A nanobody against a Nif11 family protein

The starting design is a nanobody that lies along a helical face of a Nif11 family protein from a Desulfobacteraceae bacterium, with CDR3 beside the target's N-terminal segment. Structures and binding effects here are all model predictions, and experiments might show something different.

Target: MQQKINRKKSMVDFIVAAVEDRSLGVEFARNLKSQTKAKEILAYLHGLGYVGITIENCEQILGIVNKYGKAGEDPLQ

Starting nanobody: QVQLQESGGGLVQPGGSLRLSCAASGDISSFKMLGWYRQSPGKQRELVATITSSGFPFHVYSVKGRFTISRENAKNAWYLQMNSLKPEDTGVYYCHANLDDYRESWGQGTQVTVSS

Numbering is sequential along each chain. In CDR2, Phe56, Phe58 and Thr50 meet the target helix running from Lys39 to Leu48, while framework residues Tyr37 and Leu47 cover its far end. CDR1 reaches target His46 and Val51, framework Tyr61 hydrogen bonds to target Arg30 and Asn31, and CDR3 Asp101 forms a salt bridge with target Lys8. Each round makes substitutions in the parent, the best design so far, and is judged against it.

Round 1 changes Phe56 to Thr and Phe58 to Asn. The first ring rests on target Lys39, and the second spans target Asn31, Glu40, Ala43 and Tyr44. The variant is a poorer predicted binder, with no reliable placement on the target. Removing both rings may give up too much nonpolar surface.

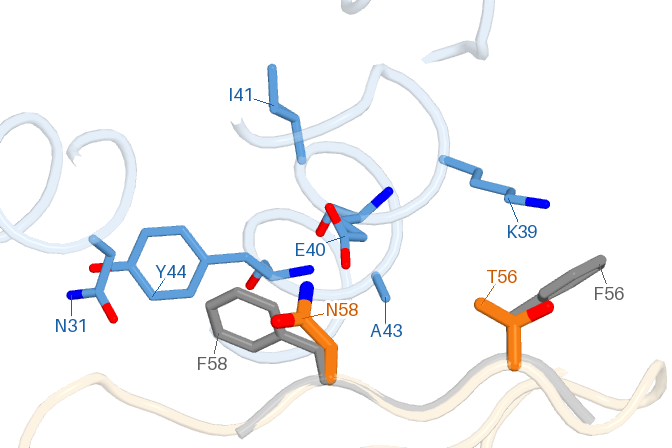
Phe56 to Thr and Phe58 to Asn, overlaid on the parent's pose near target Lys39, Glu40 and Tyr44, with old side chains gray, new ones orange and target residues blue. Each close-up shows one of several predicted models, with close polar atoms joined by dashes; the discussion ignores those that don't recur across predictions.

Round 2 pairs Thr50 to Tyr with CDR3 Tyr102 to Ala. Thr50 hydrogen bonds to the backbone of target Ala43, and Tyr102 leans on target Lys8. This too is a poorer predicted binder, and its pose is uncertain. A ring probably fits badly where threonine sits so close to the helix, though the loss of Tyr102 could also matter.

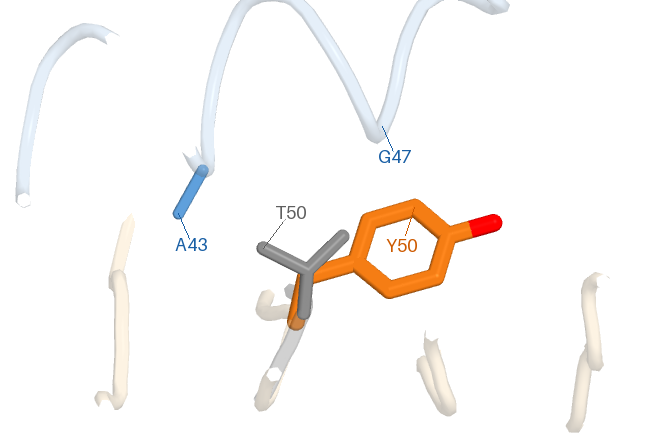
Thr50 to Tyr beside target Ala43 and Gly47.

In round 3, Phe56 to Tyr comes with Tyr102 to Ser, altering the rings against target Lys39 and Lys8, respectively. The result is a poorer predicted binder that the model cannot place with confidence. Both variants lacking Tyr102 have lost ground, but each carries a second substitution.

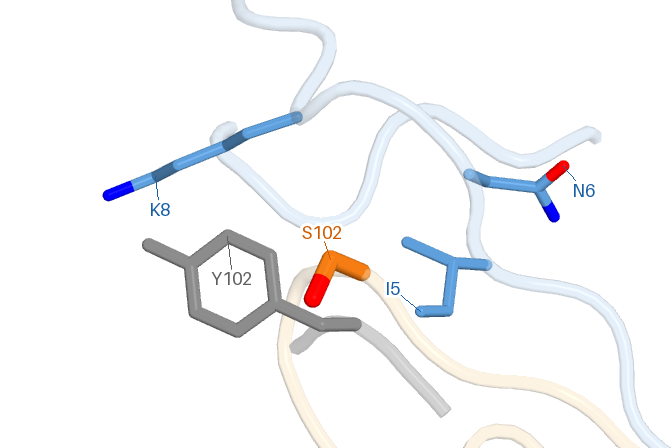
Tyr102 to Ser near target Ile5, Asn6 and Lys8.

Round 4 tries Met33 to Val, in CDR1 against target His46, and Phe58 to Ser, at the ring covering target Asn31, Glu40, Ala43 and Tyr44. The pair gives a far better predicted binder and becomes the parent. Val33 keeps the His46 contact, while Ser58 stays against the helix and hydrogen bonds to the backbone of target Glu40. Binder Lys32, Thr50 and Thr52 gain packing against target Val51, Gly47 and Ala43, respectively. Smaller side chains may let the surfaces settle closer, although the credit cannot be divided between them.

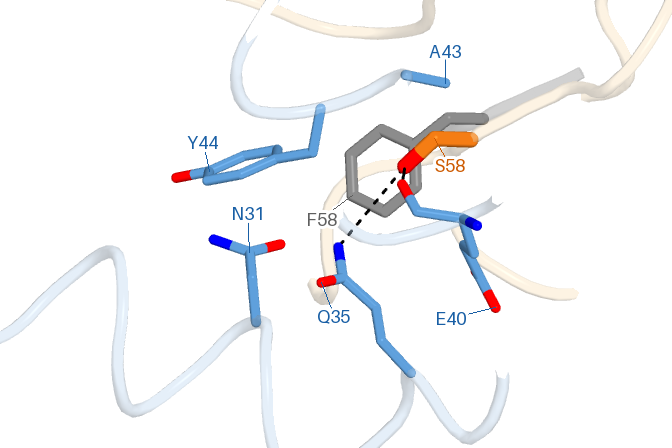
Phe58 to Ser among target Asn31, Gln35, Glu40, Ala43 and Tyr44.

Round 5 introduces Phe56 to Tyr and Arg103 to Tyr. Phe56 now lies against target Lys37, Lys39 and Glu40, and Arg103 in CDR3 only grazes target Gln3, Lys4 and Ile5. A far poorer predicted binder results, with no dependable pose from which to read the cause.

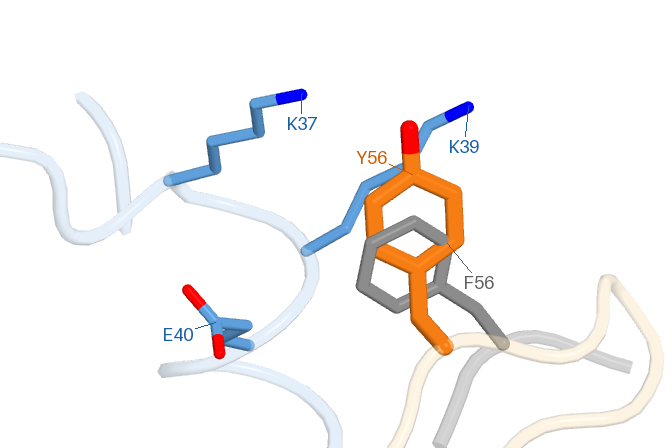
Phe56 to Tyr near target Lys37, Lys39 and Glu40.

Round 6 repeats Phe56 to Tyr and Arg103 to Tyr on the same parent and adds Pro57 to Ile, at a CDR2 residue that just brushes target Glu40 and Ala43. This combination is a better predicted binder, and all three substitutions carry forward. Tyr56 lies against target Lys39 and Leu42, Tyr103 against target Gln2 and Lys4, and the backbone of binder Val2 hydrogen bonds to target Gln2. Ser58 loses its hold on target Glu40.

Only Ile57 separates this variant from the previous one, so it makes the difference in this background, despite touching the target as lightly as proline did. I suspect that releasing proline's backbone constraint lets the loop seat Tyr56.

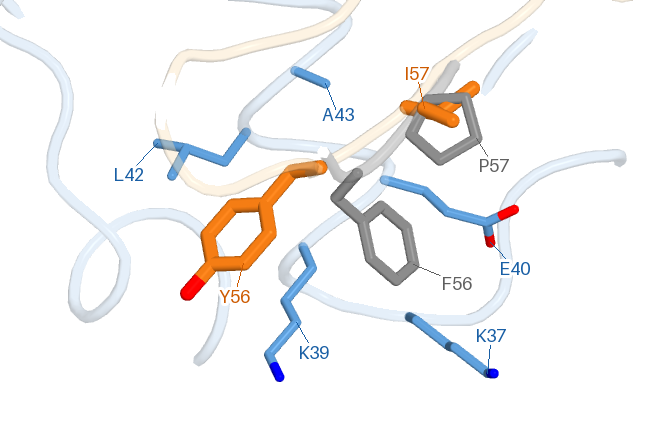
Phe56 to Tyr and Pro57 to Ile beside target Lys39, Glu40, Leu42 and Ala43.

Round 7 returns Ile57 to Pro, at the edge of target Glu40 and Ala43, and changes Tyr103 to Leu, removing the ring on target Gln2 and Lys4. The design is a far poorer predicted binder. Leu103 lies against target Gln3 and Ile5 instead, and binder Gln1 and Val2 let go of target Gln2. Both the stiffer CDR2 and the rearranged N-terminal contacts could contribute.

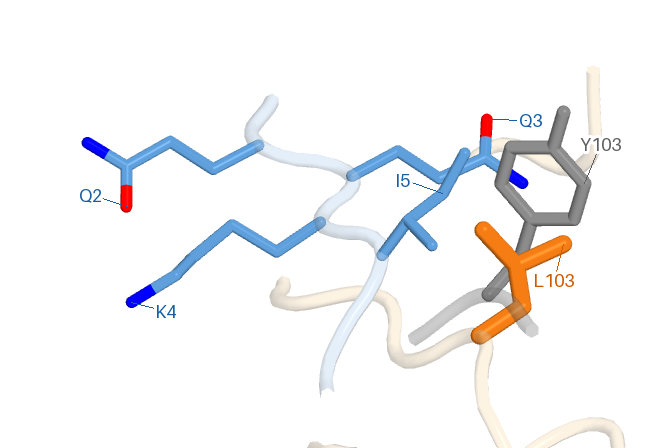
Tyr103 to Leu along target Gln2, Gln3, Lys4 and Ile5.

Round 8 combines Tyr56 to Phe, against target Lys39 and Leu42, with Asn98 to Tyr, at a CDR3 residue in slight contact with target Ile5, His46 and Val51. The outcome is a far poorer predicted binder without a settled pose. Tyrosine may be too large for position 98, though the hydroxyl lost at 56 is another candidate.

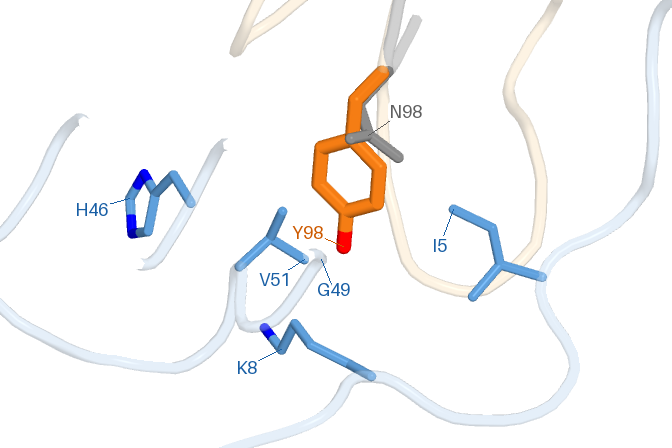
Asn98 to Tyr, overlaid on the parent's pose near target Ile5, His46 and Val51.

Round 9 makes Ser58 to Phe, Asn98 to Ala and Glu104 to Gln. In this parent Ser58 hydrogen bonds to target Gln35 and touches Ala43 and Tyr44, while Asn98 skims target Ile5, His46 and Val51. Glu104, in CDR3, pairs backbones with target Gln3 and rests on Ile5. Together they make a far poorer predicted binder. Phe58 reaches target Asn31 but forfeits the Gln35 hydrogen bond, Ala98 only brushes target Val51, and Gln104 adds a hydrogen bond to target Gln3. Binder Thr50 and Val60 lose packing on the helix, suggesting that the ring props the surfaces apart.

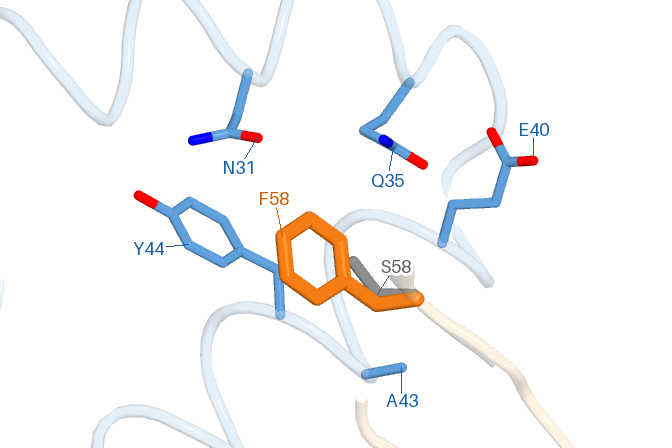
Ser58 to Phe among target Asn31, Gln35, Ala43 and Tyr44.

Round 10 stays in CDR2 with Thr52 to Asn, Ile57 to Leu and Ser58 to Thr. All three original residues border target Ala43, Ile57 only faintly, and Ser58 also bonds to target Gln35. Conservative as they look, these substitutions yield a far poorer predicted binder with no trustworthy pose. This stretch may be sensitive to side-chain shape.

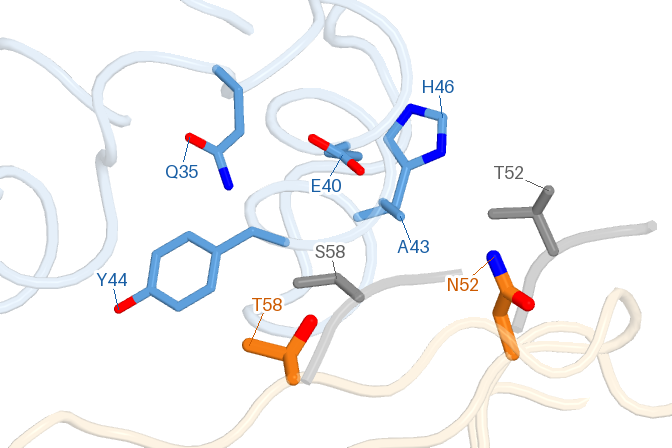
Ser58 to Thr and Thr52 to Asn near target Gln35, Ala43 and Tyr44.

Round 11 joins His59 to Tyr with Glu104 to Gln. His59 in CDR2 hydrogen bonds through its backbone to target Gln35, and Glu104 runs alongside target Gln3 and Ile5. Again the variant is a far poorer predicted binder. Gln104 keeps its contacts and adds a bond to target Gln3, but Tyr59 loses Gln35 and only grazes target Asn31. Binder Thr50 and Val60 lose contacts with target Ala43 and Tyr44, which suggests a disturbed fit around CDR2.

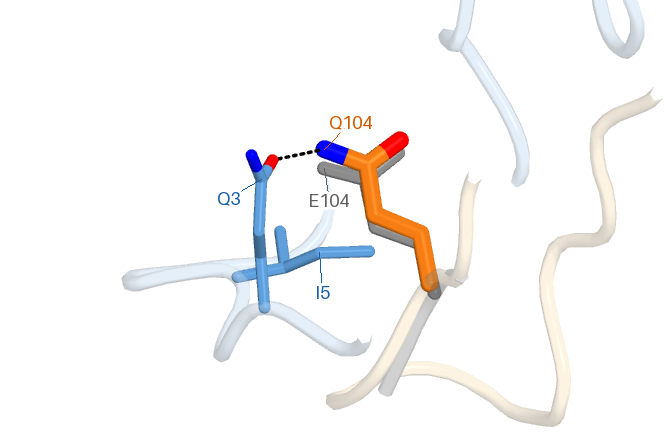
Glu104 to Gln beside target Gln3 and Ile5.

Round 12 brings Ser54 to Glu, at a CDR2 position with no consistent target contact, and Asn98 to Ile, at the residue skimming target Ile5, His46 and Val51. This is a better predicted binder and takes over as parent. Ile98 settles against target Val51, Glu54 still finds no steady partner, and Thr50 loses its hydrogen bond to target Ala43. A branched hydrocarbon suits a valine neighbour and may fill the space better than Asn, Ala or Tyr, though Glu54 could help indirectly.

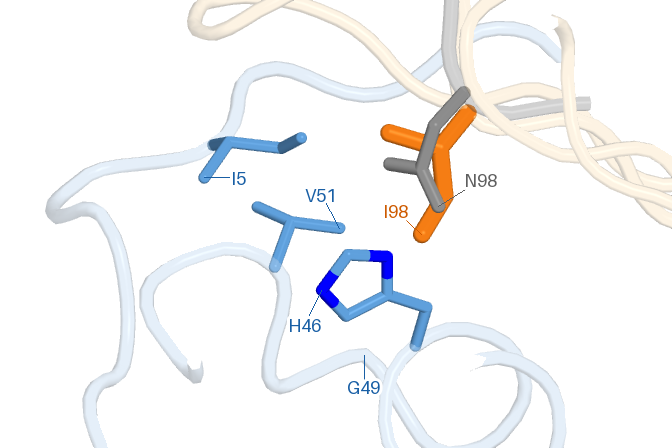
Asn98 to Ile among target Ile5, His46, Gly49 and Val51.

Round 13 changes Val33 to Ile, against target His46, and Thr50 to Val, against target Ala43 and Gly47. These modest substitutions produce a far poorer predicted binder. Ile33 keeps His46 and Val50 keeps Ala43, but binder Val50 and Leu47 both lose target Gly47, and Tyr56 leaves target Leu42. Extra bulk at 33 or the missing hydroxyl at 50 may shift the nanobody along the helix.

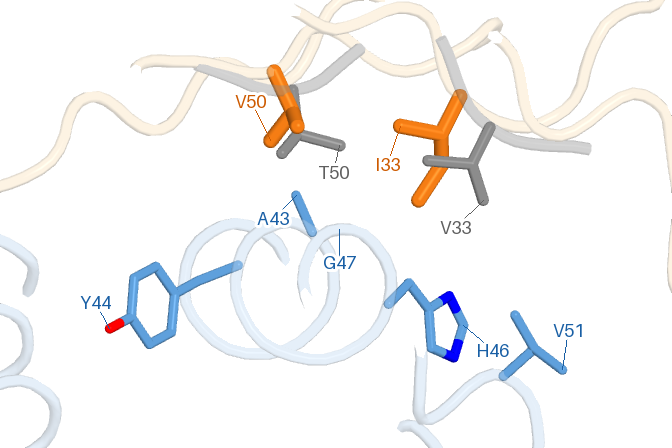
Val33 to Ile and Thr50 to Val near target Ala43, His46 and Gly47.

Round 14 makes Tyr56 to Arg, Leu99 to Asn and Asp101 to Asn. Tyr56 covers target Lys39 and Leu42, Leu99 in CDR3 lightly touches target Gln2, and Asp101 is salt-bridged to target Lys8. The variant is a far poorer predicted binder and finds no convincing pose. Charge is a plausible reason, since one target lysine is offered an arginine and the other loses its acid.

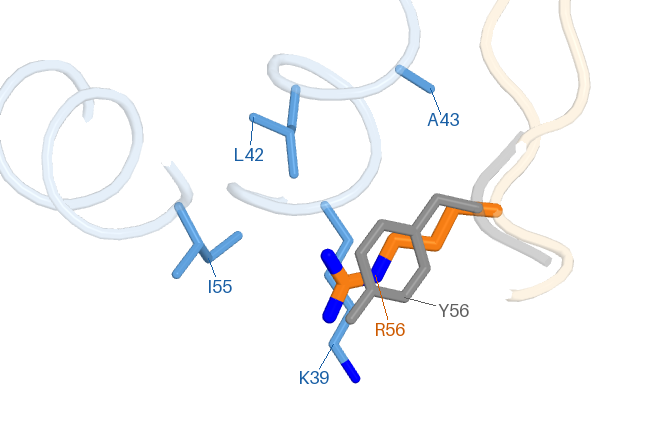
Tyr56 to Arg, overlaid on the parent's pose near target Lys39, Leu42 and Ala43.

Round 15 combines Thr50 to Glu, Ser58 to Asn and Tyr103 to Leu. The first two sit on the helix around target Ala43, and Tyr103 lies on target Gln2 and Lys4. What emerges is a far poorer predicted binder of uncertain placement. Burying a carboxylate against target Ala43 and Gly47 would probably be costly, but both other substitutions have also appeared in losing variants.

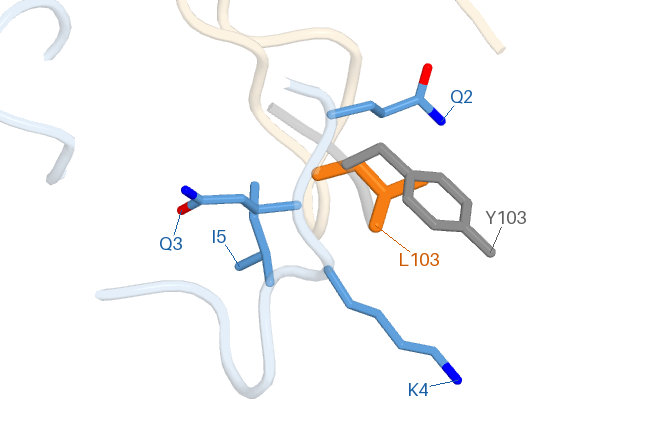
Tyr103 to Leu, overlaid on the parent's pose along target Gln2 to Ile5.

Round 16 takes Val33 to Met, against target His46, and Tyr56 to Arg, against target Lys39 and Leu42. It is a far poorer predicted binder, again without a reliable pose. Arginine could repel target Lys39, and methionine restores bulk that round 4 removed.

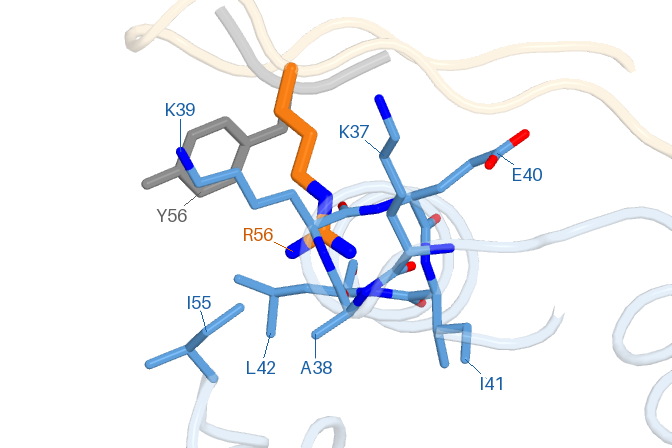
Tyr56 to Arg, overlaid on the parent's pose near target Lys37, Lys39 and Leu42.

Round 17 introduces Thr50 to His, Asp101 to Lys and Tyr102 to Val. Thr50 touches target Ala43 and Gly47, Asp101 pairs with target Lys8, and Tyr102 now shares a backbone hydrogen bond with target Ile5. The model returns a far poorer predicted binder that it cannot position securely. Crowding at the helix and a lysine facing a lysine are both likely liabilities.

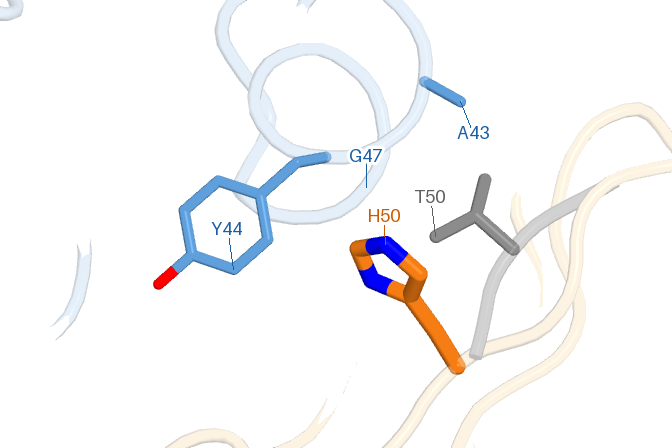
Thr50 to His beside target Ala43, Tyr44 and Gly47.

Round 18 changes Thr52 to Ser, Asp101 to Leu and Glu104 to His, whose original side chains meet target Ala43, Lys8 and Ile5, respectively. This variant is also a far poorer predicted binder with no credible pose. Removing both acids next to the target's lysine-rich N-terminal segment may be the cost, although the methyl lost at 52 could contribute.

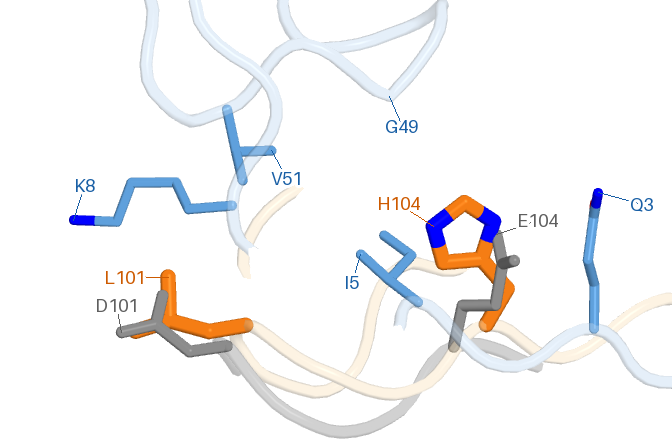
Glu104 to His and Asp101 to Leu near target Gln3, Ile5 and Lys8.

Round 19 tries Ser58 to His, Tyr103 to Arg and Glu104 to Gln. Ser58 bonds to target Gln35 and touches Glu40, Ala43 and Tyr44, while Tyr103 and Glu104 line target Gln2 through Ile5. The result is a poorer predicted binder. His58 hydrogen bonds to target Asn31 instead, and binder Lys64 loses its salt bridge to target Glu40. Arg103 and Gln104 merely brush target Asn6, so CDR3 seems to have lost its alignment with the target strand.

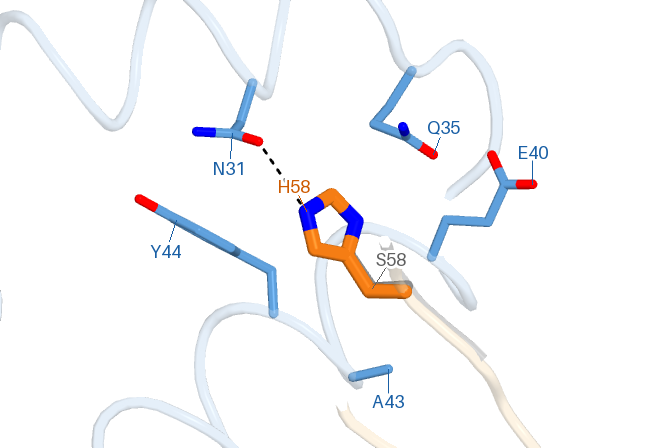
Ser58 to His among target Asn31, Gln35, Glu40 and Tyr44.

The best design overall comes from round 12. It is a far better predicted binder than the start, with a confidently modelled interface, and carries Met33 to Val, Ser54 to Glu, Phe56 to Tyr, Pro57 to Ile, Phe58 to Ser, Asn98 to Ile and Arg103 to Tyr.

Final nanobody: QVQLQESGGGLVQPGGSLRLSCAASGDISSFKVLGWYRQSPGKQRELVATITSEGYISHVYSVKGRFTISRENAKNAWYLQMNSLKPEDTGVYYCHAILDDYYESWGQGTQVTVSS

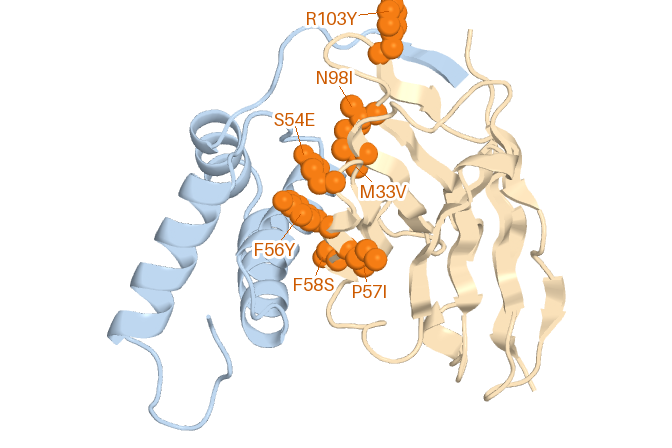
The whole final complex, with the target pale blue, the binder pale orange and side chains that differ from the start as orange spheres.

Against the target helix around Ala43, His46 and Gly47, the predictions favor compact binder side chains: Val33, Thr50, Thr52 and Ser58, the last also bonding to target Gln35. They favor Tyr56 over target Lys39 and Leu42 when isoleucine replaces proline at 57, and a branched nonpolar Ile98 against target Val51. Framework Tyr37, Leu47, Val60, Tyr61 and Lys64 complete this face, though none was varied.

Along the target's N-terminal strand, the favored arrangement is backbone pairing through binder Tyr102, Glu104 and Trp106, with the Tyr103 ring on target Gln2 and Lys4 and an acid at 101 for target Lys8. The predictions argue against added bulk at 33, 50 or 58, positive charge at 56 or 101, and removal of the acids at 101 and 104. Since the substitutions came in groups, these preferences are best supported as a combination.